User: Which surface of the target, an ANTAR domain-containing protein from Arthrobacter, does this antibody Fv cover?

Target: MRGSIMETYPFVDAGMWELKYQELLLRFEQERAKVGQLYEALASRDVIGQAKGVLMERHRLDADSAFQLLMLASSRTNLKLHEVARKLVTTGVLVAPEP

Starting Fv: VH: DVQLQESGPSLVKPSQTLSLTCSVTGDSITDWHWSWIRKFPGNRLEYMGYVYVGYPPGYNPSLKSRISITRDTSKNQYYLDLNSVTTEDTATYYCANGSGIYWGQGTLVTVSA VL: DIVLTQSPATLSVTPGNSVSLSCRASQSISSYLHWYQQKSHESPRLLIKAASTRESGIPSRFSGSGSGTDFTLSINSVETEDFGMYFCQQFVSPYWTFGGGTKLEIK

Co-folded model of the target and the binder:
Amino acid sequence: MRGSIMETYPFVDAGMWELKYQELLLRFEQERAKVGQLYEALASRDVIGQAKGVLMERHRLDADSAFQLLMLASSRTNLKLHEVARKLVTTGVLVAPEP
Amino acid sequence: DVQLQESGPSLVKPSQTLSLTCSVTGDSITDWHWSWIRKFPGNRLEYMGYVYVGYPPGYNPSLKSRISITRDTSKNQYYLDLNSVTTEDTATYYCANGSGIYWGQGTLVTVSA
Amino acid sequence: DIVLTQSPATLSVTPGNSVSLSCRASQSISSYLHWYQQKSHESPRLLIKAASTRESGIPSRFSGSGSGTDFTLSINSVETEDFGMYFCQQFVSPYWTFGGGTKLEIK
């Protein structure tokens, strides 16, 4: 805990530093939120990529067609896309709605 | 619970771009594919397209040259841009999740001079 | 494109009576059909998924049947809150198509 502009730059008004500090803190929290969302997106894309690879190999599909199969399974079962992908990767079964 | 809400202008002039926002609360937009649907006067529904974060969007072929669906994960929003509108684009526009369980309330957009 | 044809276009019914709404597909869609209700100035509400499965929270007076090309939504003992539009939707394709709708109105 050190290095505040108020402590190291006496020519800077304390009220001005406080306003600048609060602005920076707000921007930092906004960027932290963006980074967290990006990591969640990367984890989801990883398992979806694995599932696409499984479908591409099993059915001789290109990547776009494999992705569309996952989306259809998601829509048909009301499961999130990453859940459909995870179940395929872990069980080998592409989920389908109950008959 | 997931909630979706459309926002944007209610009146657009012919030849302009219709731009709408869907704000999503209760879940992250990174977890589903997300759709735009419109309802014309006379109760005809038309699927417009979808987006899934990090993948190319999918568009109804009838709109492919005019439509763009984008997103901003930091705001948990996704967007519709429809270029070169005519009066035939007058409709109520809905956003919806990929399973069709959660829909926004809809926003009427009138295209007129 | 998969065309869904709904009939009748309008159905007048006295509350307490039962009705059936039809949706026919231009080609087999297996059981990949949803039914929605939409009241004036409201968003569509999913009633029946995959031809026959009631969505959570939907009253048991609603039921769906059919597969292939012919589908039926049945409403036993219609209540006043049931009046409005009903749409079928196919999800065989990632690009949904919808029926033209059936308007359920009070007789």
């Amino acid at each position: 805990m050190r290095g505040s502009i108020m402590e190291t730059y006496p020519f800077v008004d304390a009220g001005m530093w406080e306003l600048k500090y609060q602005e920076l803190l707000l921007r930092f929290e906004q960027e932290r939120a963006k980074v967290g969302q990006l990591y969640e997106a990367l984890a989801s894309r990883d398992v979806i990529g694995q599932a696409k690879g499984v479908l591409m190999e099993r059915h001789r599909l290109d990547a776009d067609s494999a992705f569309q199969l996952l989306m259809l399974a998601s829509s048909r079962t009301n499961l999130k896309l990453h859940e459909v992908a995870r179940k395929l990767v872990t069980t080998g079964v592409l989920v389908a709605p109950e008959p | 619970d997931v909630q979706l809400q459309e926002s944007g202008p209610s009146l657009v002039k012919p030849s302009q771009t219709l731009s709408l926002t869907c704000s999503v609360t209760g879940d992250s937009i990174t977890d589903w594919h997300w759709s735009w649907i419109r309802k014309f006067p006379g109760n005809r529904l038309e699927y417009m397209g979808y987006v899934y974060v990090g993948y190319p969007p999918g568009y109804n072929p009838s709109l492919k040259s005019r439509i763009s669906i984008t997103r901003d994960t930091s705001k948990n929003q996704y967007y519709l841009d429809l270029n070169s509108v005519t009066t035939e684009d007058t409709a109520t526009y809905y956003c919806a999740n990929g399973s069709g369980i959660y829909w926004g309330q809809g926003t009427l957009v009138t295209v007129s001079a | 494109d998969i065309v869904l044809t709904q009939s009748p276009a309008t159905l007048s019914v006295t509350p307490g009576n039962s009705v059936s709404l039809s949706c026919r597909a231009s080609q087999s869609i297996s059981s990949y059909l949803h039914w929605y209700q939409q009241k004036s100035h409201e968003s569509p509400r999913l009633l029946i998924k995959a031809a026959s499965t009631r969505e959570s929270g939907i009253p048991s007076r609603f039921s769906g049947s059919g597969s292939g090309t012919d589908f039926t939504l049945s409403i036993n003992s219609v209540e006043t809150e049931d009046f409005g539009m009903y749409f079928c939707q196919q999800f065989v394709s990632p690009y949904w198509t919808f029926g033209g709708g059936t308007k359920l109105e009070i007789k």

Expert: It covers a largely hydrophobic helical patch at Ile48, Phe67, Met71 and Leu81, a polar stretch at Ser75 and Arg76, and the loop from Asn78 to Lys80. Antibody residues are marked HC (heavy chain) or LC (light chain), numbered sequentially along each; unmarked residues are the target's. All structures and outcomes here come from computation, not measurement.

User: What happens with HC Asp31 to Thr and HC Tyr55 to Gln?

Expert: The variant ranks about level with its parent, the starting design, which stays. In CDR-H1, HC Thr31 still touches Lys80 but loses the salt bridge and the His82 contact. In CDR-H2, HC Gln55 keeps Phe67 and trades Arg45 packing for a hydrogen bond to Lys52, which may compensate.

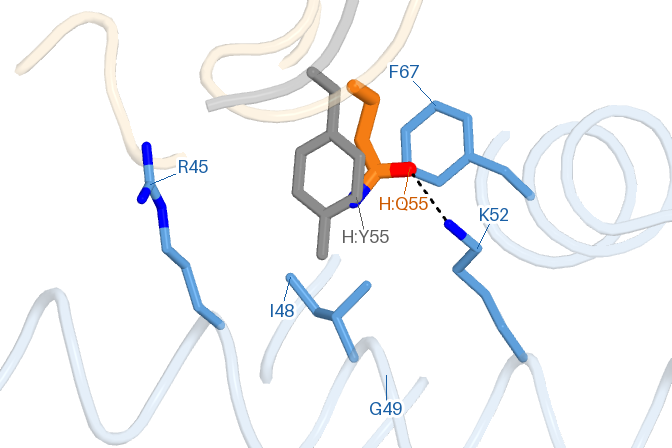
HC Tyr55 to Gln near Arg45, Lys52 and Phe67, with the old side chain gray, the new orange and target residues blue. In every panel, a dashed line is a polar contact in that particular model; the description keeps to bonds found in a majority of the models.

User: And HC Trp32 to His with LC Ser31 to Thr?

Expert: This ranks lower, with no reliable bound structure. HC Trp32 lies against Asn78, Leu79 and Lys80, whereas LC Ser31 has no stable contact. A small, polar histidine may cover that loop poorly.

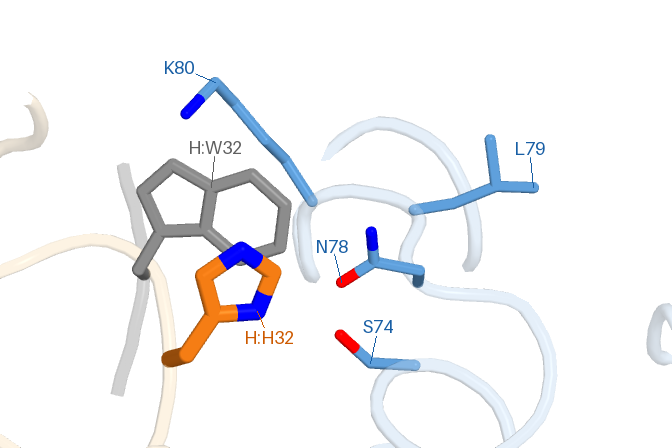
HC Trp32 to His beside Asn78, Leu79 and Lys80.

User: What about HC Asp31 to Asn and HC Ser99 to Ala?

Expert: The pair ranks far lower, and its placement is uncertain. Asparagine lacks the charge for the Lys80 salt bridge, and alanine lacks the hydroxyl that CDR-H3 offers Asn78. Since the first variant tolerates losing that bridge, alanine is the likelier cause.

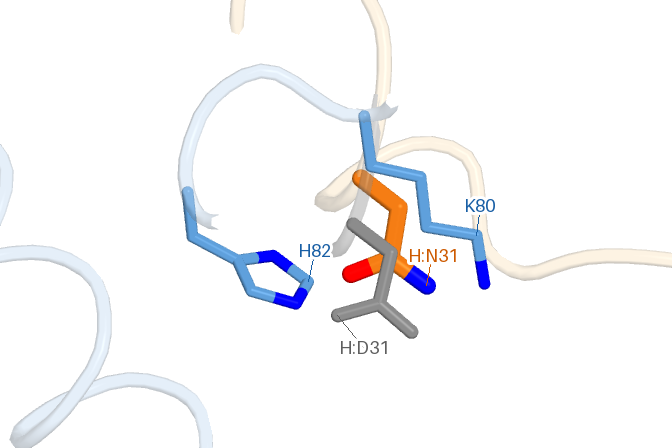
HC Asp31 to Asn near Lys80 and His82.

User: How do HC Gly54 to Ala and HC Ser99 to Thr fare?

Expert: They rank lower, without a dependable model of the complex. In the parent, HC Gly54 bonds to Arg45 through its backbone. Threonine keeps the hydroxyl of HC Ser99, but its extra methyl might crowd Asn78.

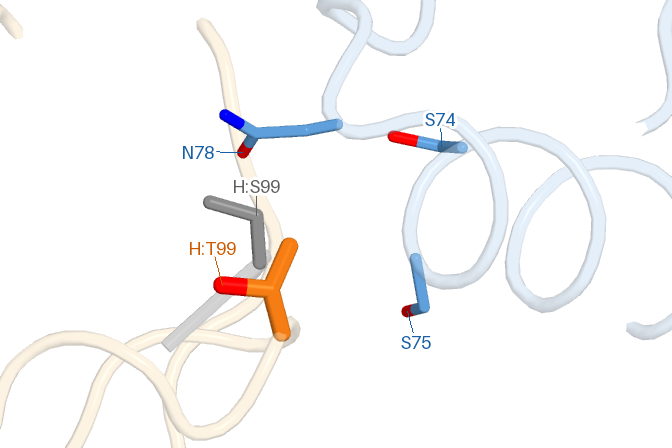
HC Ser99 to Thr beside Ser74, Ser75 and Asn78.

User: HC Tyr52 to Asn with LC Ser93 to Tyr?

Expert: That ranks far lower, and no clear binding geometry emerges. HC Tyr52 rests on Ile48, Phe67 and Leu81, a greasy surface that probably suits asparagine badly. LC Ser93 only grazes Leu72, though added bulk there could also matter.

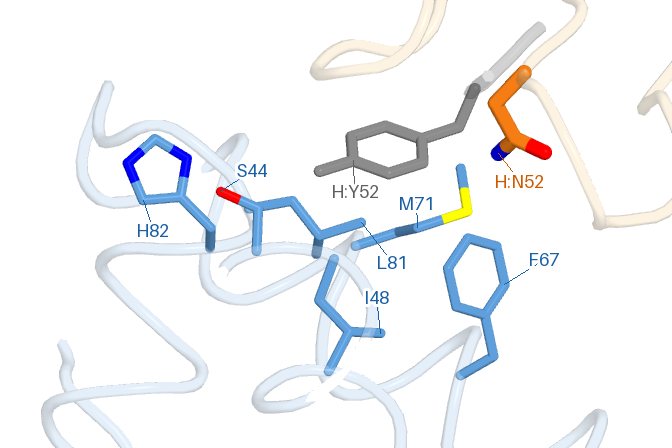
HC Tyr52 to Asn among Ile48, Phe67, Met71 and Leu81.

User: What comes of HC Asp31 to Ser and LC Tyr32 to Asp?

Expert: The ranking is essentially unchanged, so the parent stays. HC Ser31 retains only packing against Lys80, while LC Asp32, in CDR-L1, replaces packing on Arg76 with a salt bridge. One ion pair may offset the other.

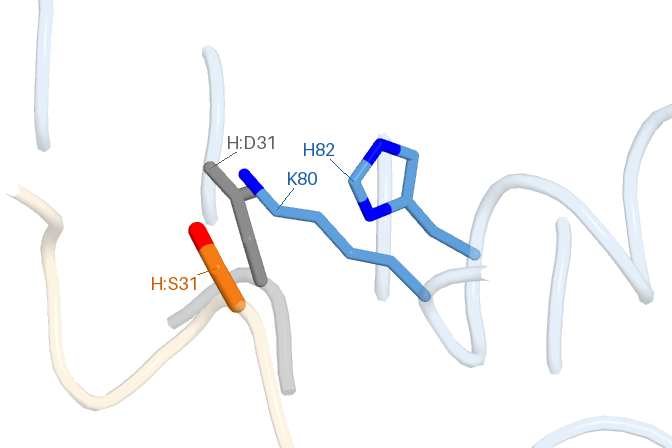
HC Asp31 to Ser near Lys80 and His82.

User: And HC Trp32 to Phe with HC Tyr52 to Leu?

Expert: This variant ranks higher and becomes the parent. HC Phe32 keeps the loop contacts and adds Ser74 and Ser75. HC Leu52 retains Phe67 and Leu81, exchanging Ile48 for Met71. The backbones of HC Ser28 and HC Thr30 now bond to Lys80. Smaller hydrophobic side chains may let the heavy chain settle closer, though neither mutation is isolated.

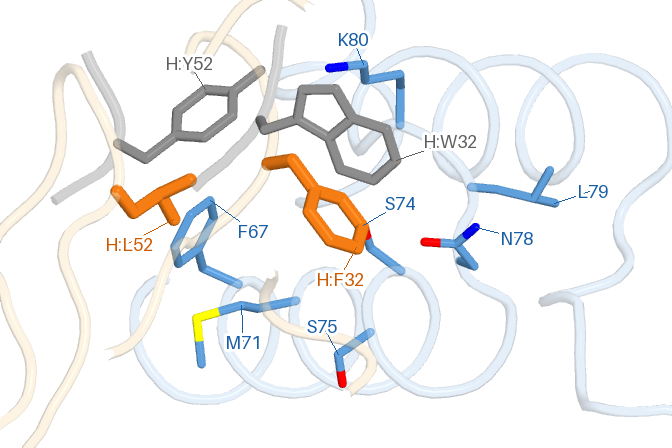
HC Trp32 to Phe and HC Tyr52 to Leu, with Phe67, Met71, Ser75 and Lys80.

User: Next, HC Thr30 to Asp and HC Gly54 to Met?

Expert: They rank about the same and are not kept. HC Asp30 preserves the backbone bond to Lys80, which needs no particular side chain. HC Met54 packs against Arg45 instead of hydrogen bonding, while HC Leu52 loses Met71.

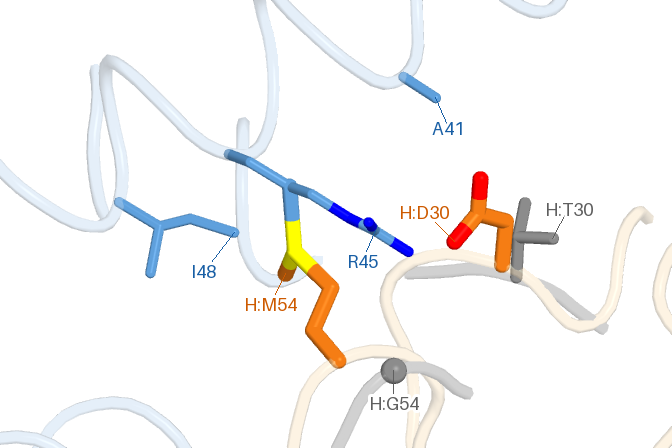
HC Thr30 to Asp and HC Gly54 to Met near Ala41, Arg45 and Ile48.

User: What of HC Leu52 to Arg with HC Ser99 to Ala?

Expert: It ranks far lower, with no trustworthy docking. Arginine would put a charge among Phe67, Met71 and Leu81, and alanine again removes the hydroxyl facing Asn78. Either could be responsible.

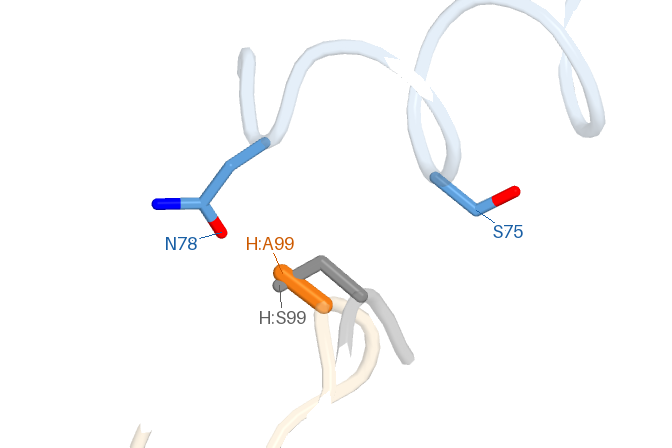
HC Ser99 to Ala near Ser75 and Asn78, overlaid on the parent's pose.

User: HC Asp27 to Asn and HC Gly98 to Phe?

Expert: These rank far lower, leaving the complex unresolved. HC Asp27 gives up the charge that pairs with Lys80. HC Gly98 just brushes Ser75, and there may be no room for a ring.

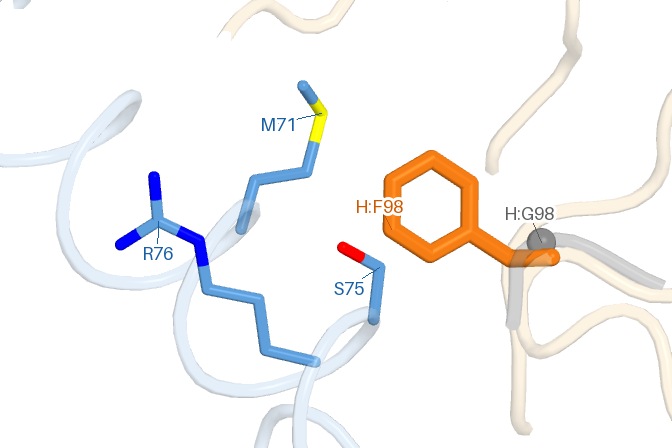
HC Gly98 to Phe near Met71, Ser75 and Arg76, overlaid on the parent's pose.

User: How about HC Asp31 to Tyr and HC Phe32 to Arg?

Expert: The variant ranks far lower and has no convincing pose. In the parent, HC Asp31 hydrogen bonds with Leu81 and His82, and HC Phe32 covers the loop. Tyrosine may disrupt those bonds, while arginine brings positive charge toward Lys80.

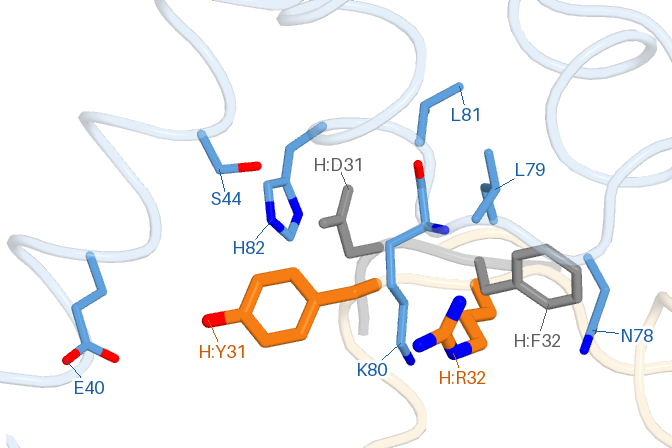
HC Asp31 to Tyr and HC Phe32 to Arg near Lys80, Leu81 and His82, overlaid on the parent's pose.

User: And LC Ser30 to Tyr with LC Pro94 to Val?

Expert: The pair ranks higher, and both carry forward. In CDR-L3, proline only skims Gln68, Met71 and Leu72, whereas LC Val94 packs against the latter two. That hydrophobic fit is the likelier explanation, since LC Tyr30, like the serine, makes no lasting contact here.

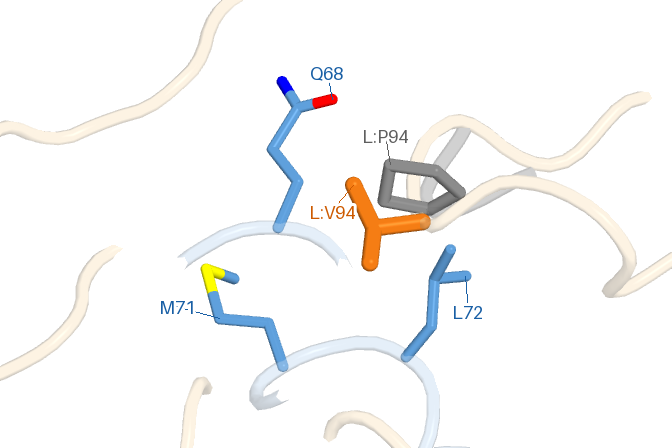
LC Pro94 to Val beside Gln68, Met71 and Leu72.

User: What do HC His33 to Phe and LC Tyr32 to Phe do?

Expert: They rank far lower. HC Phe33 still meets Met71 and Ser75, and LC Phe32 still meets Arg76, so their own contacts don't explain it. Elsewhere, HC Asp31 loses Leu81 packing and a bond to His82, and LC Phe91 loses its backbone bond to Arg76.

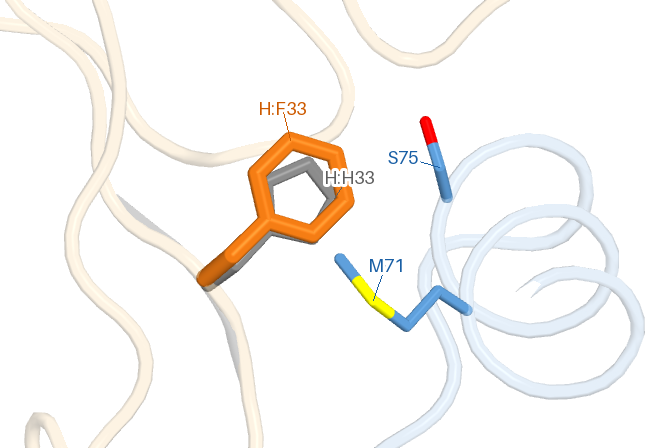
HC His33 to Phe beside Met71 and Ser75.

User: HC Tyr55 to Ile with LC Phe91 to Leu?

Expert: This ranks far lower. HC Ile55 holds Phe67 but loses Ile48, while LC Leu91 keeps Arg76 and adds Ser75. Despite some new contacts, backbone bonds to Arg45, Lys80 and Arg76 disappear at other positions, suggesting a shifted fit.

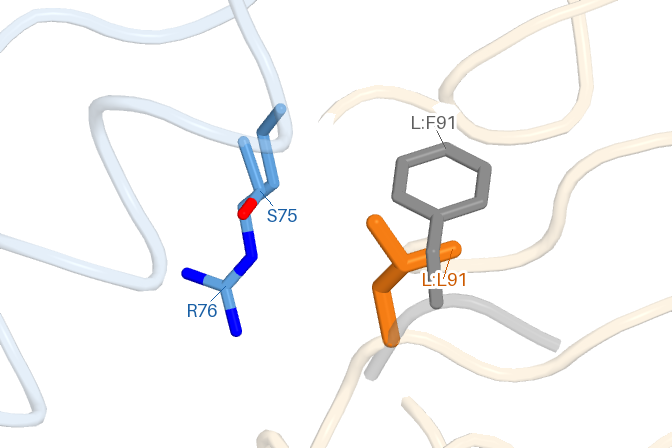
LC Phe91 to Leu near Ser75 and Arg76.

User: What about HC Ser28 to Gly and HC Phe32 to Trp?

Expert: Together they rank far lower. HC Gly28 loses the backbone bond to Lys80, and the restored tryptophan no longer touches Ser74 or Ser75. This fits phenylalanine seating better, although glycine could also loosen CDR-H1.

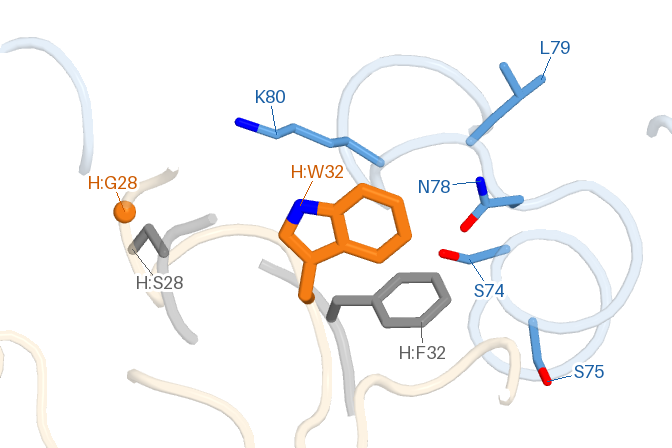
HC Ser28 to Gly and HC Phe32 to Trp, with Ser74, Ser75 and Lys80.

User: And HC Ser99 to Asn with LC Phe91 to Leu?

Expert: The result ranks lower. HC Asn99 abandons Asn78 for Ser75 and the Thr77 backbone, while LC Leu91 maintains the Arg76 contacts. CDR-H1 loses contacts with Lys80 and Leu81, which may outweigh new light chain contacts with Pro97 and Pro99.

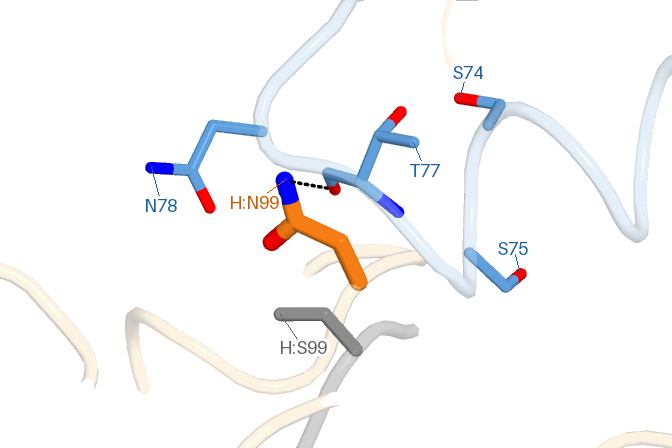
HC Ser99 to Asn near Ser75, Thr77 and Asn78.

User: HC Phe32 to Tyr and HC Gly54 to Lys?

Expert: That variant ranks far lower, with no settled pose. Tyrosine adds a hydroxyl where HC Phe32 nestles against the loop, and lysine may repel Arg45. The earlier tolerance of methionine at HC 54 argues against size alone being the problem there.

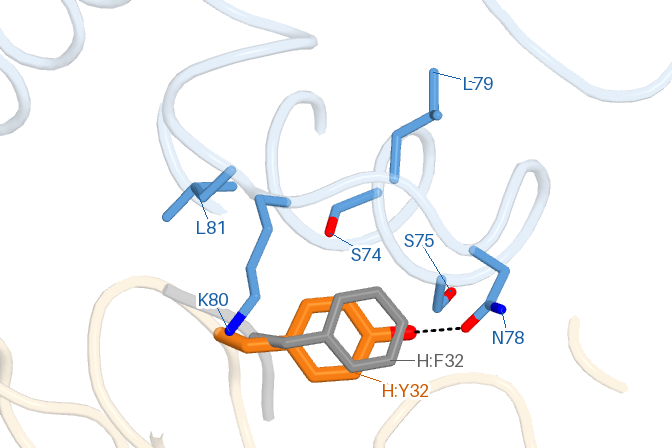
HC Phe32 to Tyr among Ser74, Ser75, Asn78, Leu79 and Lys80.

User: How does LC Ser31 to Asp with LC Ser93 to Thr compare?

Expert: It ranks higher and replaces the parent. LC Asp31 forms a salt bridge with Arg76 where serine had no steady partner, while LC Thr93 still only grazes Leu72. LC Tyr32 gains a bond to the Pro97 backbone, though LC Phe91 and LC Val92 lose their backbone bonds to Arg76. The charge pairing plausibly drives the gain.

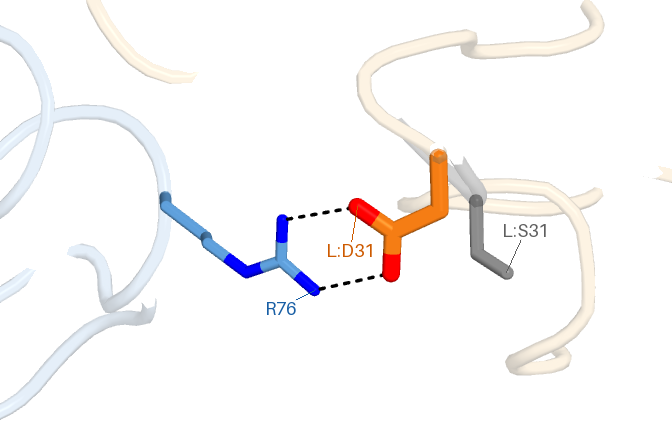
LC Ser31 to Asp beside Arg76.

User: Which design is best overall?

Expert: That one, which ranks far higher than the start, with moderate confidence in its predicted interface. It carries HC Phe32, HC Leu52, LC Tyr30, LC Asp31, LC Thr93 and LC Val94.

Final Fv: VH: DVQLQESGPSLVKPSQTLSLTCSVTGDSITDFHWSWIRKFPGNRLEYMGYVLVGYPPGYNPSLKSRISITRDTSKNQYYLDLNSVTTEDTATYYCANGSGIYWGQGTLVTVSA VL: DIVLTQSPATLSVTPGNSVSLSCRASQSIYDYLHWYQQKSHESPRLLIKAASTRESGIPSRFSGSGSGTDFTLSINSVETEDFGMYFCQQFVTVYWTFGGGTKLEIK

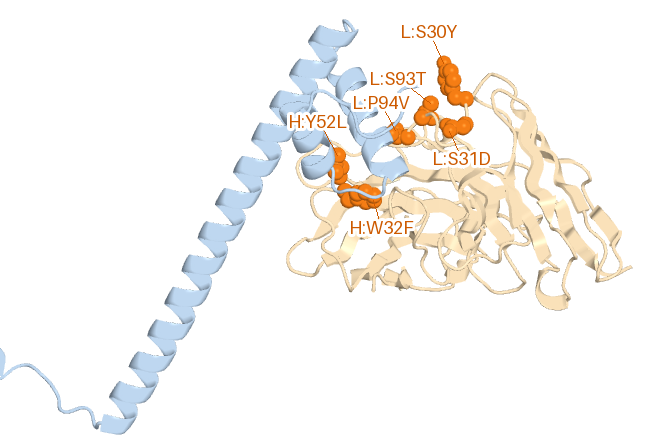
The final complex, target pale blue and binder pale orange, with side chains that differ from the start as orange spheres.

User: So what does this target want from a binder?

Expert: The predictions favor compact hydrophobic side chains on the helical patch: HC Leu52 against Phe67, Met71 and Leu81, and LC Val94 against Met71. They favor HC Phe32 over the loop, small HC Gly98 and HC Ser99 at Ser75 and Asn78, and acids facing the positive charges, HC Asp27 for Lys80 and LC Asp31 for Arg76. HC His33 and LC Phe91 appear worth keeping, while HC 31 tolerates small polar residues.

They disfavor polar or charged residues at HC 52, replacing HC Phe32 or HC Ser99, bulk at HC 98, and positive charge near Lys80 or Arg45. Because the mutations come in pairs, each single-position preference remains an inference.